# Tuning a nanobody against a DUF86 protein

The surface this nanobody covers is mostly helical, with a short loop along one edge, and it mixes charged side chains with hydrophobic ones. It belongs to a DUF86 domain-containing protein from Methanomicrobiales.

Target sequence: MNSRDVAYLKHILEAISYIEDFSEKIGSADELKSHPLERAGIERMLTIIGEAAKNISPDMRKEFSNLPWREITGMRDKIMHHYFGVDYEAVYETVIHDIPELKKEIAGILKELEK

Starting nanobody: QVQLQESGGGLVAAGGSLRLSCAASGNSFRFLTFGWYRQAPGKERELVASITSYGRTNYADSVKGRFTISRDNAKNTVYLAMASLKPEDTAVYYCAARYGLGLEGPLNRPSDYDYWGQGTQVTVSS

Here is the predicted structure of the unmutated complex.
């Protein structure tokens, strides 16, 4: 394990905290559609999570293989594929369902590394 | 890394009901998207139903209103409840899985799935 892996894991948690802030008062995909600034912020932070995950070492990803690293690292490309037909439902579902689980798992990894 | 095991198949009379189970082992179940496929003798494998990690479902037209896919994240199991069974439903039923995030939606092509079970036979008699 190297200190760069820990830094990237912390960057992921920071990006998640911004997503939580941007989505705090958004209760549906339709509501996300009417909040383009928050949506753009969420999409940017999802991209940052994907890029940070790509920089985490293969050894770390292998050790914590219970996370879907391939899909996490691919989030930027998935967002770009929605460019002209933005799927607000898919973005909203990611925020509501995937992000809390990702937060829990990343925080758990960091806690294990402090021992 | 994911291993899938189907169960619950068997012989059932037309109009009857059956529930298939797919137990998943290995890495985190909550990030898995599942599909049920079936293959009758001499036919290609076809989608029956799919369910995302967060519960969004899709069904083949031939089973809508009769079959229900569901998941139990606490038991790491996906179910296919089959009602009003017809002889045409006779096939080997396969559970399939892939890791997926909400951005992907339901997955409907066999090539979208990375992990497959061995299958369970369902035979519907007239």
């Amino acid at each position: 394990m190297n200190s760069r892996d820990v830094a990237y894991l912390k960057h992921i948690l920071e990006a998640i905290s911004y997503i939580e802030d941007f989505s705090e008062k958004i209760g549906s995909a339709d509501e996300l559609k009417s909040h383009p600034l928050e949506r753009a912020g969420i999409e940017r932070m999802l991209t940052i999570i994907g890029e940070a995950a790509k920089n985490i070492s293969p050894d770390m990803r292998k050790e914590f293989s219970n996370l879907p690293w391939r899909e996490i690292t691919g989030m930027r490309d998935k967002i770009m594929h929605h460019y002209f037909g933005v799927d607000y439902e898919a973005v909203y579902e990611t925020v509501i369902h995937d992000i809390p689980e990702l937060k829990k798992e990343i925080a758990g990894i960091l806690k294990e590394l402090e021992k | 890394q994911v291993q899938l095991q189907e169960s619950g198949g068997g012989l059932v009379a037309a109009g009857g009901s059956l529930r298939l189970s797919c137990a998943a082992s290995g890495n985190s179940f909550r990030f898995l998207t599942f599909g049920w496929y079936r293959q009758a003798p001499g036919k290609e494998r076809e989608l029956v139903a799919s369910i995302t990690s967060y519960g969004r479902t899709n069904y083949a037209d031939s089973v809508k209103g009769r079959f229900t896919i569901s998941r139990d994240n606490a038991k790491n199991t996906v179910y296919l409840a089959m009602a009003s069974l017809k002889p045409e439903d006779t096939a080997v039923y396969y559970c399939a899985a892939r890791y997926g995030l909400g951005l992907e939606g339901p997955l409907n092509r066999p090539s979208d799935y990375d992990y497959w079970g061995q299958g369970t036979q369902v035979t519907v008699s007239s």

Nothing here is measured in a lab: the structures and every outcome come from computer prediction. Residues are numbered sequentially along each chain, without an antibody numbering scheme. All mutations are in the nanobody, and each round is compared with the working design, meaning the best one so far.

## Round 1: F31Y, Y54W, G102V

Combining F31Y, Y54W and G102V scores below the starting design. Originally, the binder's Phe31 (CDR1) rests on target Leu67, Pro68 and Glu101, Tyr54 (CDR2) lies against target Glu93 and His97, and the Gly102 backbone (CDR3) hydrogen-bonds to target Asp98. All three side chains grow, but the variant has no reliable pose to show whether any is crowded.

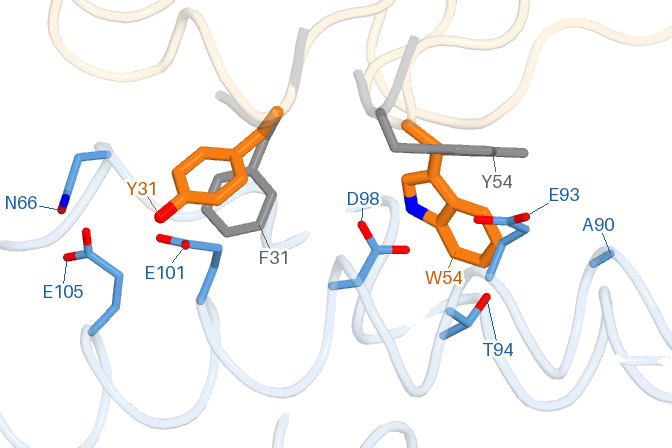
F31Y and Y54W overlaid on the earlier pose near target Asn66, Glu93 and Glu101, with old side chains gray, new ones orange and target residues blue. The close-ups each come from a single predicted structure, whose polar contacts are dashed; the text goes by what most predictions agree on, which may be fewer bonds.

## Round 2: F31Y, Y54E, Y99T

With F31Y, Y54E and Y99T, predicted affinity decreases. The binder loses the CDR3 ring of Tyr99, which covers target Pro68 and Glu71, and gains an acid at 54, beside target Glu93. Lost packing and repulsion are both plausible, though the new placement is uncertain.

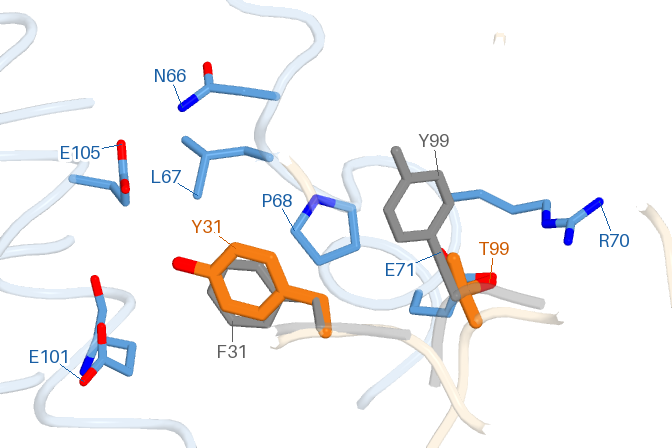
F31Y and Y99T overlaid on the earlier pose near target Leu67, Pro68 and Glu71.

## Round 3: S28N, G102L, L103G

The S28N, G102L and L103G variant scores below the working design and has no dependable pose. The binder's Ser28 (CDR1) normally touches target Asn66, while Leu103 (CDR3) sits among target Met75, Lys78, Ala90 and Val91. Glycine would leave that largely hydrophobic site empty, although the other mutations may share the blame.

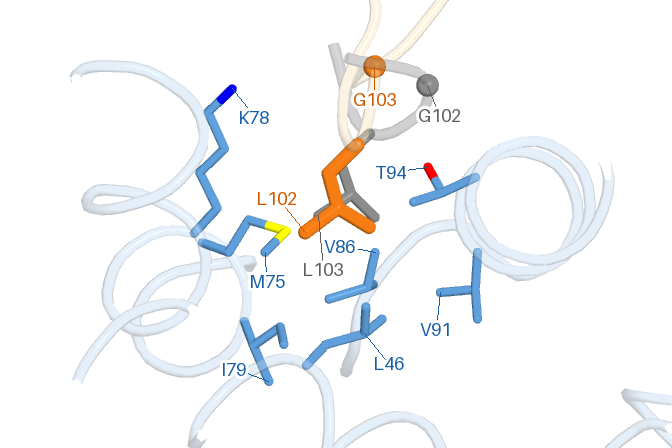
L103G and G102L with target Met75, Lys78, Ile79 and Val91.

## Round 4: R56S

R56S alone lowers predicted affinity. The binder's Arg56 (CDR2) lies against target Glu89. Serine's position is unresolved, but a long, positive side chain probably suits this acidic spot better than a short, neutral one.

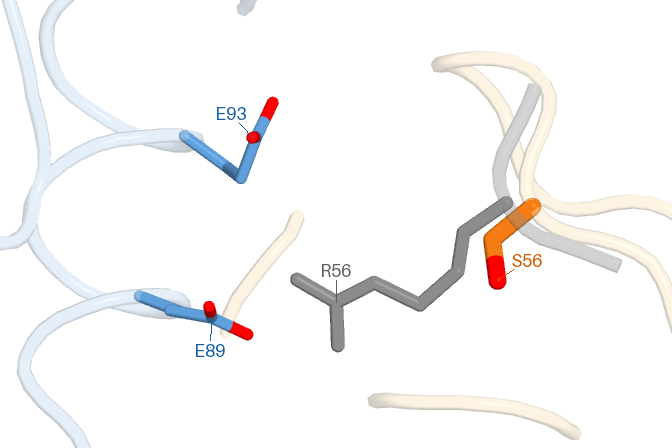
R56S with target Glu89 and Glu93.

## Round 5: R98K, Y99W, L101A

Together, R98K, Y99W and L101A score below the working design. In CDR3, Arg98 forms a salt bridge with target Glu71, and Leu101 packs against target Glu71, Ile72, Met75 and Asp98. Lysine keeps the charge, tryptophan enlarges the ring and alanine removes hydrophobic bulk. Without a trustworthy pose, the cause stays open.

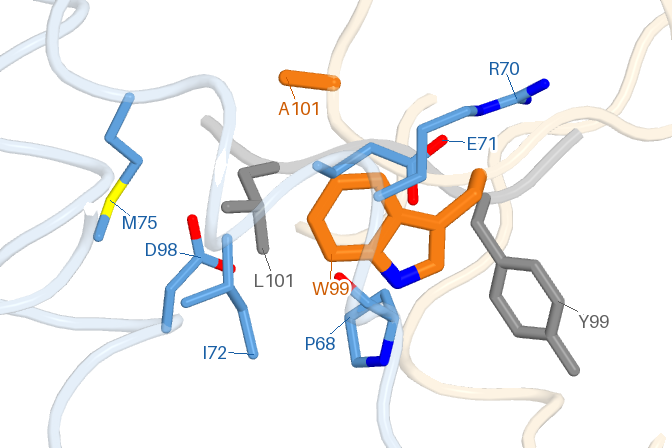
Y99W and L101A overlaid on the earlier pose near target Pro68, Glu71 and Met75.

## Round 6: Y99N, E104K, D114Q

Y99N, E104K and D114Q leave predicted affinity about level. They remove the binder's Tyr99 ring and two CDR3 salt bridges, Glu104 to target Lys78 and Asp114 to target Arg70. Glu104 also sits near target Glu71, so relieved repulsion might offset the losses, but the pose is too uncertain to tell. The starting design stays.

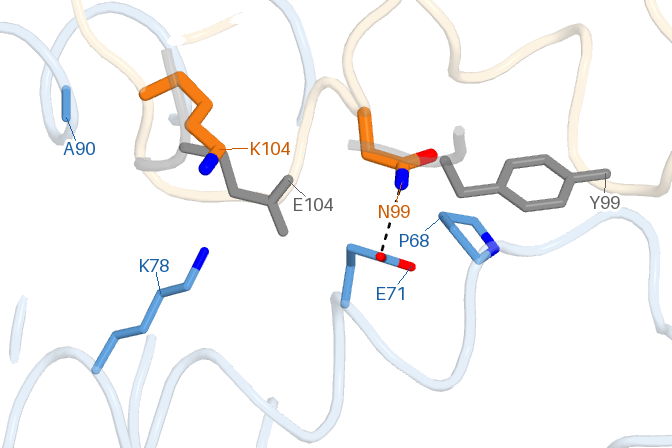
Y99N and E104K with target Pro68, Glu71 and Lys78.

## Round 7: Y54E, R98S, Y99L

Predicted affinity decreases when Y54E, R98S and Y99L come together. The binder gives up two aromatic rings and its salt bridge to target Glu71, and again places an acid near target Glu93. No convincing pose emerges to separate these effects.

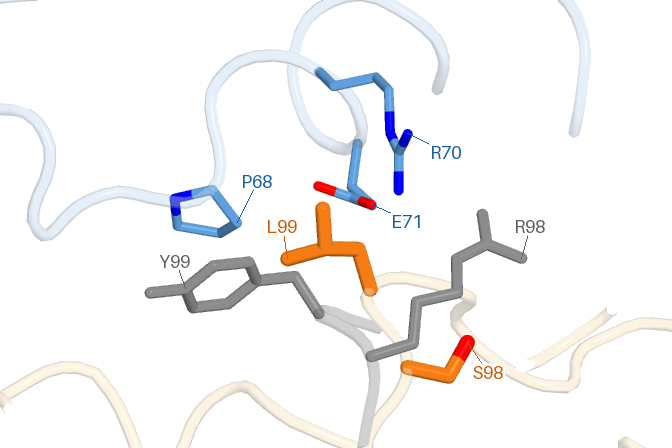
Y99L and R98S overlaid on the earlier pose near target Pro68, Arg70 and Glu71.

## Round 8: Y99F, L101I, E104Y

The Y99F, L101I and E104Y variant scores above the starting design. The binder's Phe99 now packs on target Asn66 and Pro68, while Ile101 keeps the old leucine's contacts except target Ile72.

Tyr104 gives up the salt bridge but still lies against target Lys78. It also packs on target Glu71 and hydrogen-bonds to the backbone of Glu71 and Gly74. A neutral residue between opposite charges may be more comfortable than an acid, though its contribution is not isolated. All three mutations enter the working design.

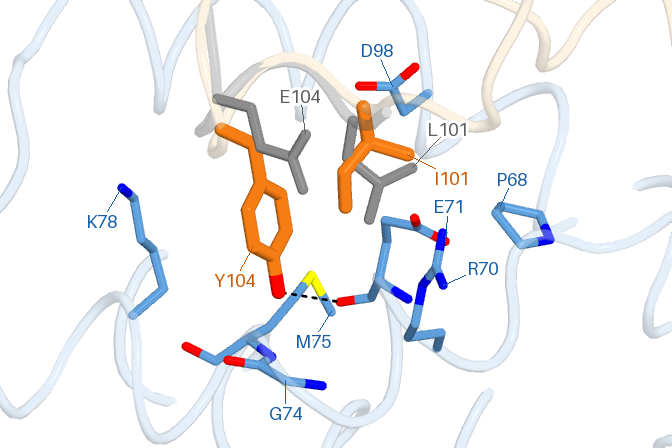
L101I and E104Y with target Glu71, Gly74, Met75 and Lys78.

## Round 9: F99I

On its own, F99I scores below the working design, with no settled pose. Isoleucine is still hydrophobic, so the result suggests that target Asn66 and Pro68 prefer the flat ring of the binder's Phe99. Aromatic rings often stack well on proline.

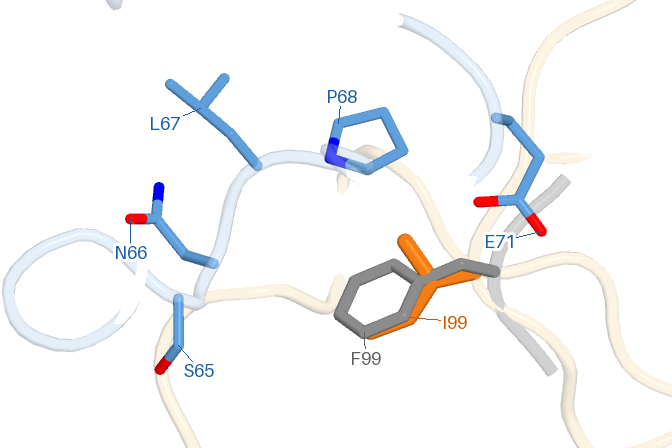
F99I with target Asn66, Leu67 and Pro68.

## Round 10: G102A

G102A brings a large increase in predicted affinity. The binder's Ala102 keeps the backbone hydrogen bond to target Asp98 and adds packing against target Glu93. Its methyl group probably fills a small gap, and alanine may also make the loop less flexible. The mutation is carried forward.

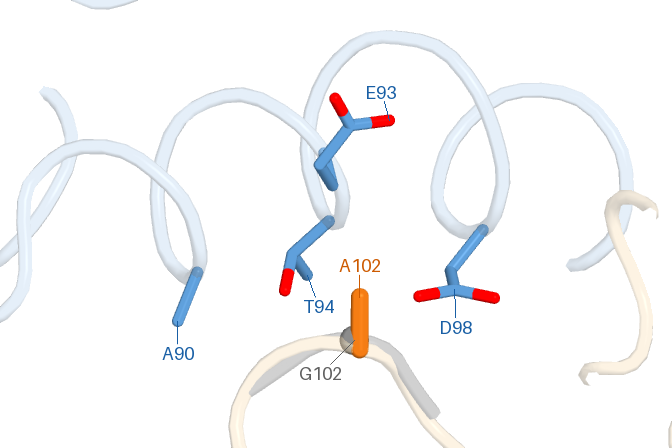
G102A with target Glu93, Thr94 and Asp98.

## Round 11: N27L, R30G, Y54W

Adding N27L, R30G and Y54W increases predicted affinity. The binder's Leu27 touches target Asn66 as asparagine did, and Trp54 offers a broader ring to target Glu93 and His97.

In CDR1, Gly30 hardly reaches the target, giving up arginine's salt bridges to target Glu101 and Glu105 but also its closeness to the positive target Lys104. Meanwhile, the binder's Ser28 gains hydrogen bonds to target Glu105 and the Asn66 backbone, and Phe31 loses contact with Glu105. Glycine may let the loop settle differently. All three mutations are kept.

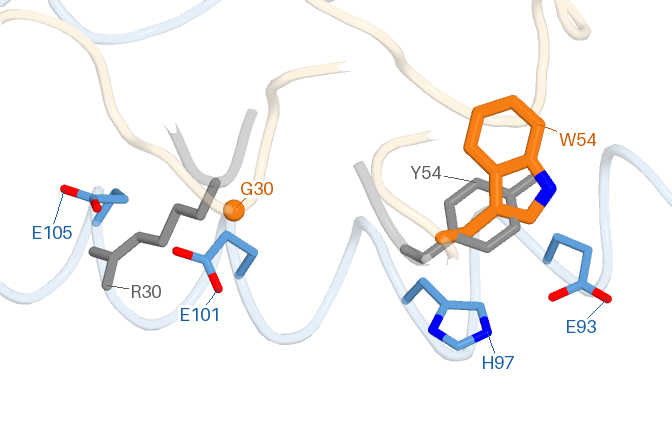
R30G and Y54W with target Glu93, His97, Glu101 and Glu105.

## Round 12: F31Y, W54S, Y104H

This combination of F31Y, W54S and Y104H scores far below the working design. It puts a hydroxyl on the binder's Phe31, which packs near target Leu67 and Leu102, strips the ring from target His97 and shortens the side chain beside target Glu71. Any of these could hurt, and the complex cannot be placed reliably.

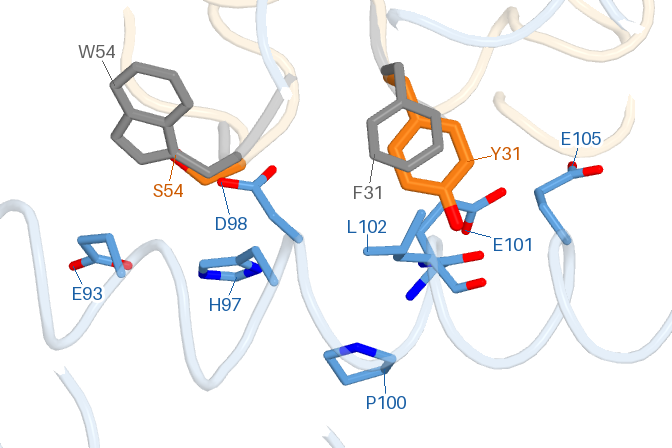
F31Y and W54S overlaid on the earlier pose near target Glu93, His97 and Leu102.

## Round 13: F31L, I101W, A102M

With F31L, I101W and A102M, predicted affinity falls steeply. The binder loses its ring at 31 and gains bulk at 101 and 102, where it lies close to target Asp98. Crowding is a reasonable guess, but there is no firm pose to confirm it.

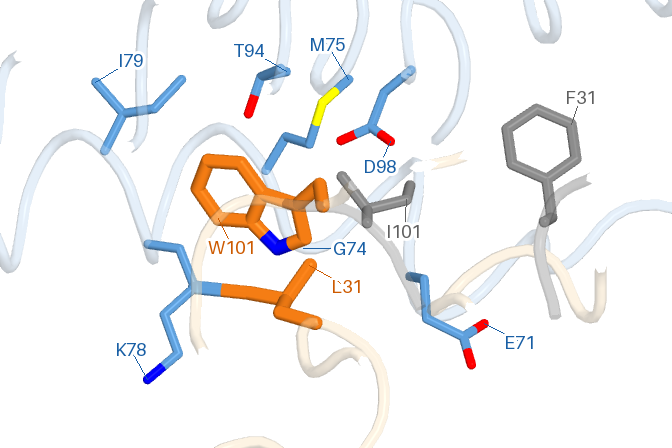
I101W and F31L with target Glu71, Met75 and Asp98.

## Round 14: R98S, Y104L, P110E

R98S, Y104L and P110E together score above the working design. The binder's Arg98 by now only grazes target Glu71, and neither Ser98 nor either residue at 110 (CDR3) makes a lasting target contact.

Leu104 keeps the packing on target Glu71 and Lys78 without tyrosine's hydrogen bonds, so those seem dispensable. The binder's Ile101 picks up packing on target Met75, and Leu103 on target Thr94, perhaps because CDR3 seats more snugly. The working design takes all three.

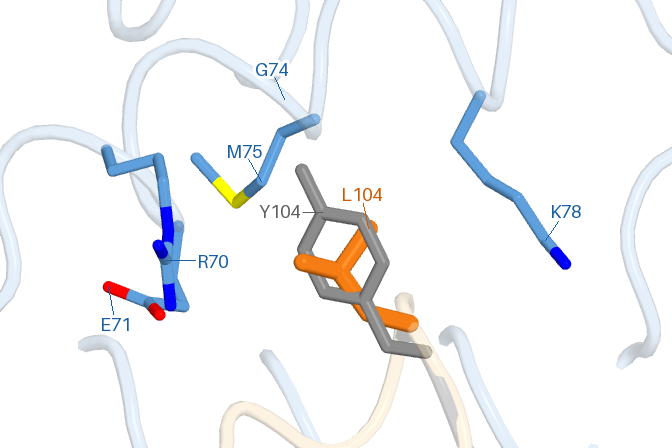
Y104L with target Glu71, Gly74, Met75 and Lys78.

## Round 15: F31W

F31W decreases predicted affinity. The binder's Trp31 retains target Pro68, Asp98, Glu101 and Leu102 but loses Leu67. Elsewhere, Ser28 loses its backbone hydrogen bond to target Asn66, and Leu103 stops packing on target Lys78. The larger ring appears to nudge the binder out of position.

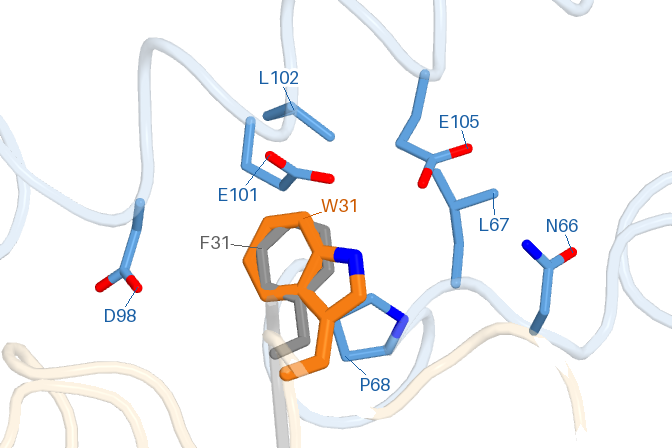
F31W with target Leu67, Pro68, Glu101 and Leu102.

## Round 16: S28T, I101L, A102L

The variant with S28T, I101L and A102L scores far below the working design and lacks a credible pose. Threonine adds a branch at the binder's hydrogen-bonding Ser28, and 101 reverts to its original leucine. Leu102 may be too large for the space alanine occupies by target Glu93, but this is not tested alone.

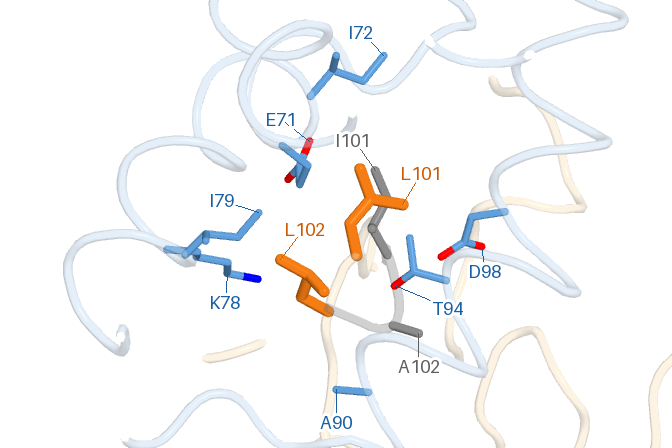
A102L and I101L with target Glu71, Thr94 and Asp98.

## What this target wants from a binder

The best design comes from round 14. It scores far above the start and has a confidently predicted interface.

Final nanobody: QVQLQESGGGLVAAGGSLRLSCAASGLSFGFLTFGWYRQAPGKERELVASITSWGRTNYADSVKGRFTISRDNAKNTVYLAMASLKPEDTAVYYCAASFGIALLGPLNRESDYDYWGQGTQVTVSS

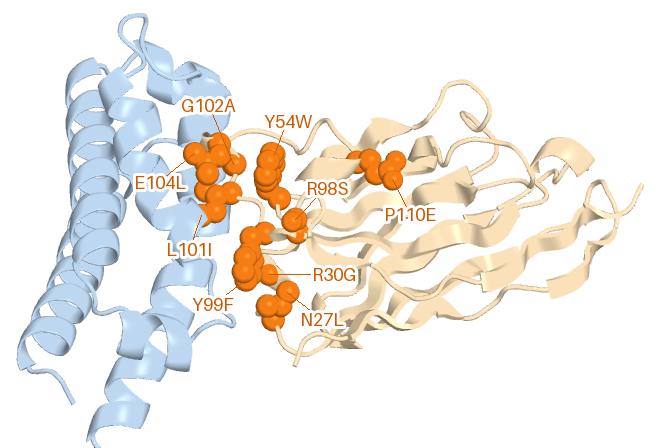
The final complex, with the target pale blue, the binder pale orange and side chains that differ from the start as orange spheres.

The predictions favor phenylalanine at binder positions 31 and 99, both against target Leu67 and Pro68. Tryptophan at 31 and isoleucine at 99 each do worse when tested alone. The binder's Trp54 adds a ring against target Glu93 and His97.

In CDR3, they favor a compact hydrophobic run: Ile101 on target Met75, Ala102 by target Glu93, Leu103 among target Met75, Ile79, Val86 and Val91, and uncharged Leu104 against target Glu71 and Lys78. Alanine at 102 is the clearest single gain. Anything larger there appears only in lower-scoring combinations, as do Tyr31 and Glu54, so these are best avoided, though none is isolated.

The modelled polar anchors are the binder's Ser28 to target Asn66 and Glu105, the Gly30 and Ser53 backbones to target His97, the Ala102 and Leu103 backbones to target Asp98 and Thr94, and Asp114 to target Arg70. Arg56 seems worth keeping too, although it has no steady contact in the final model. Overall, the predictions favor well-fitted packing and backbone hydrogen bonds over keeping every salt bridge.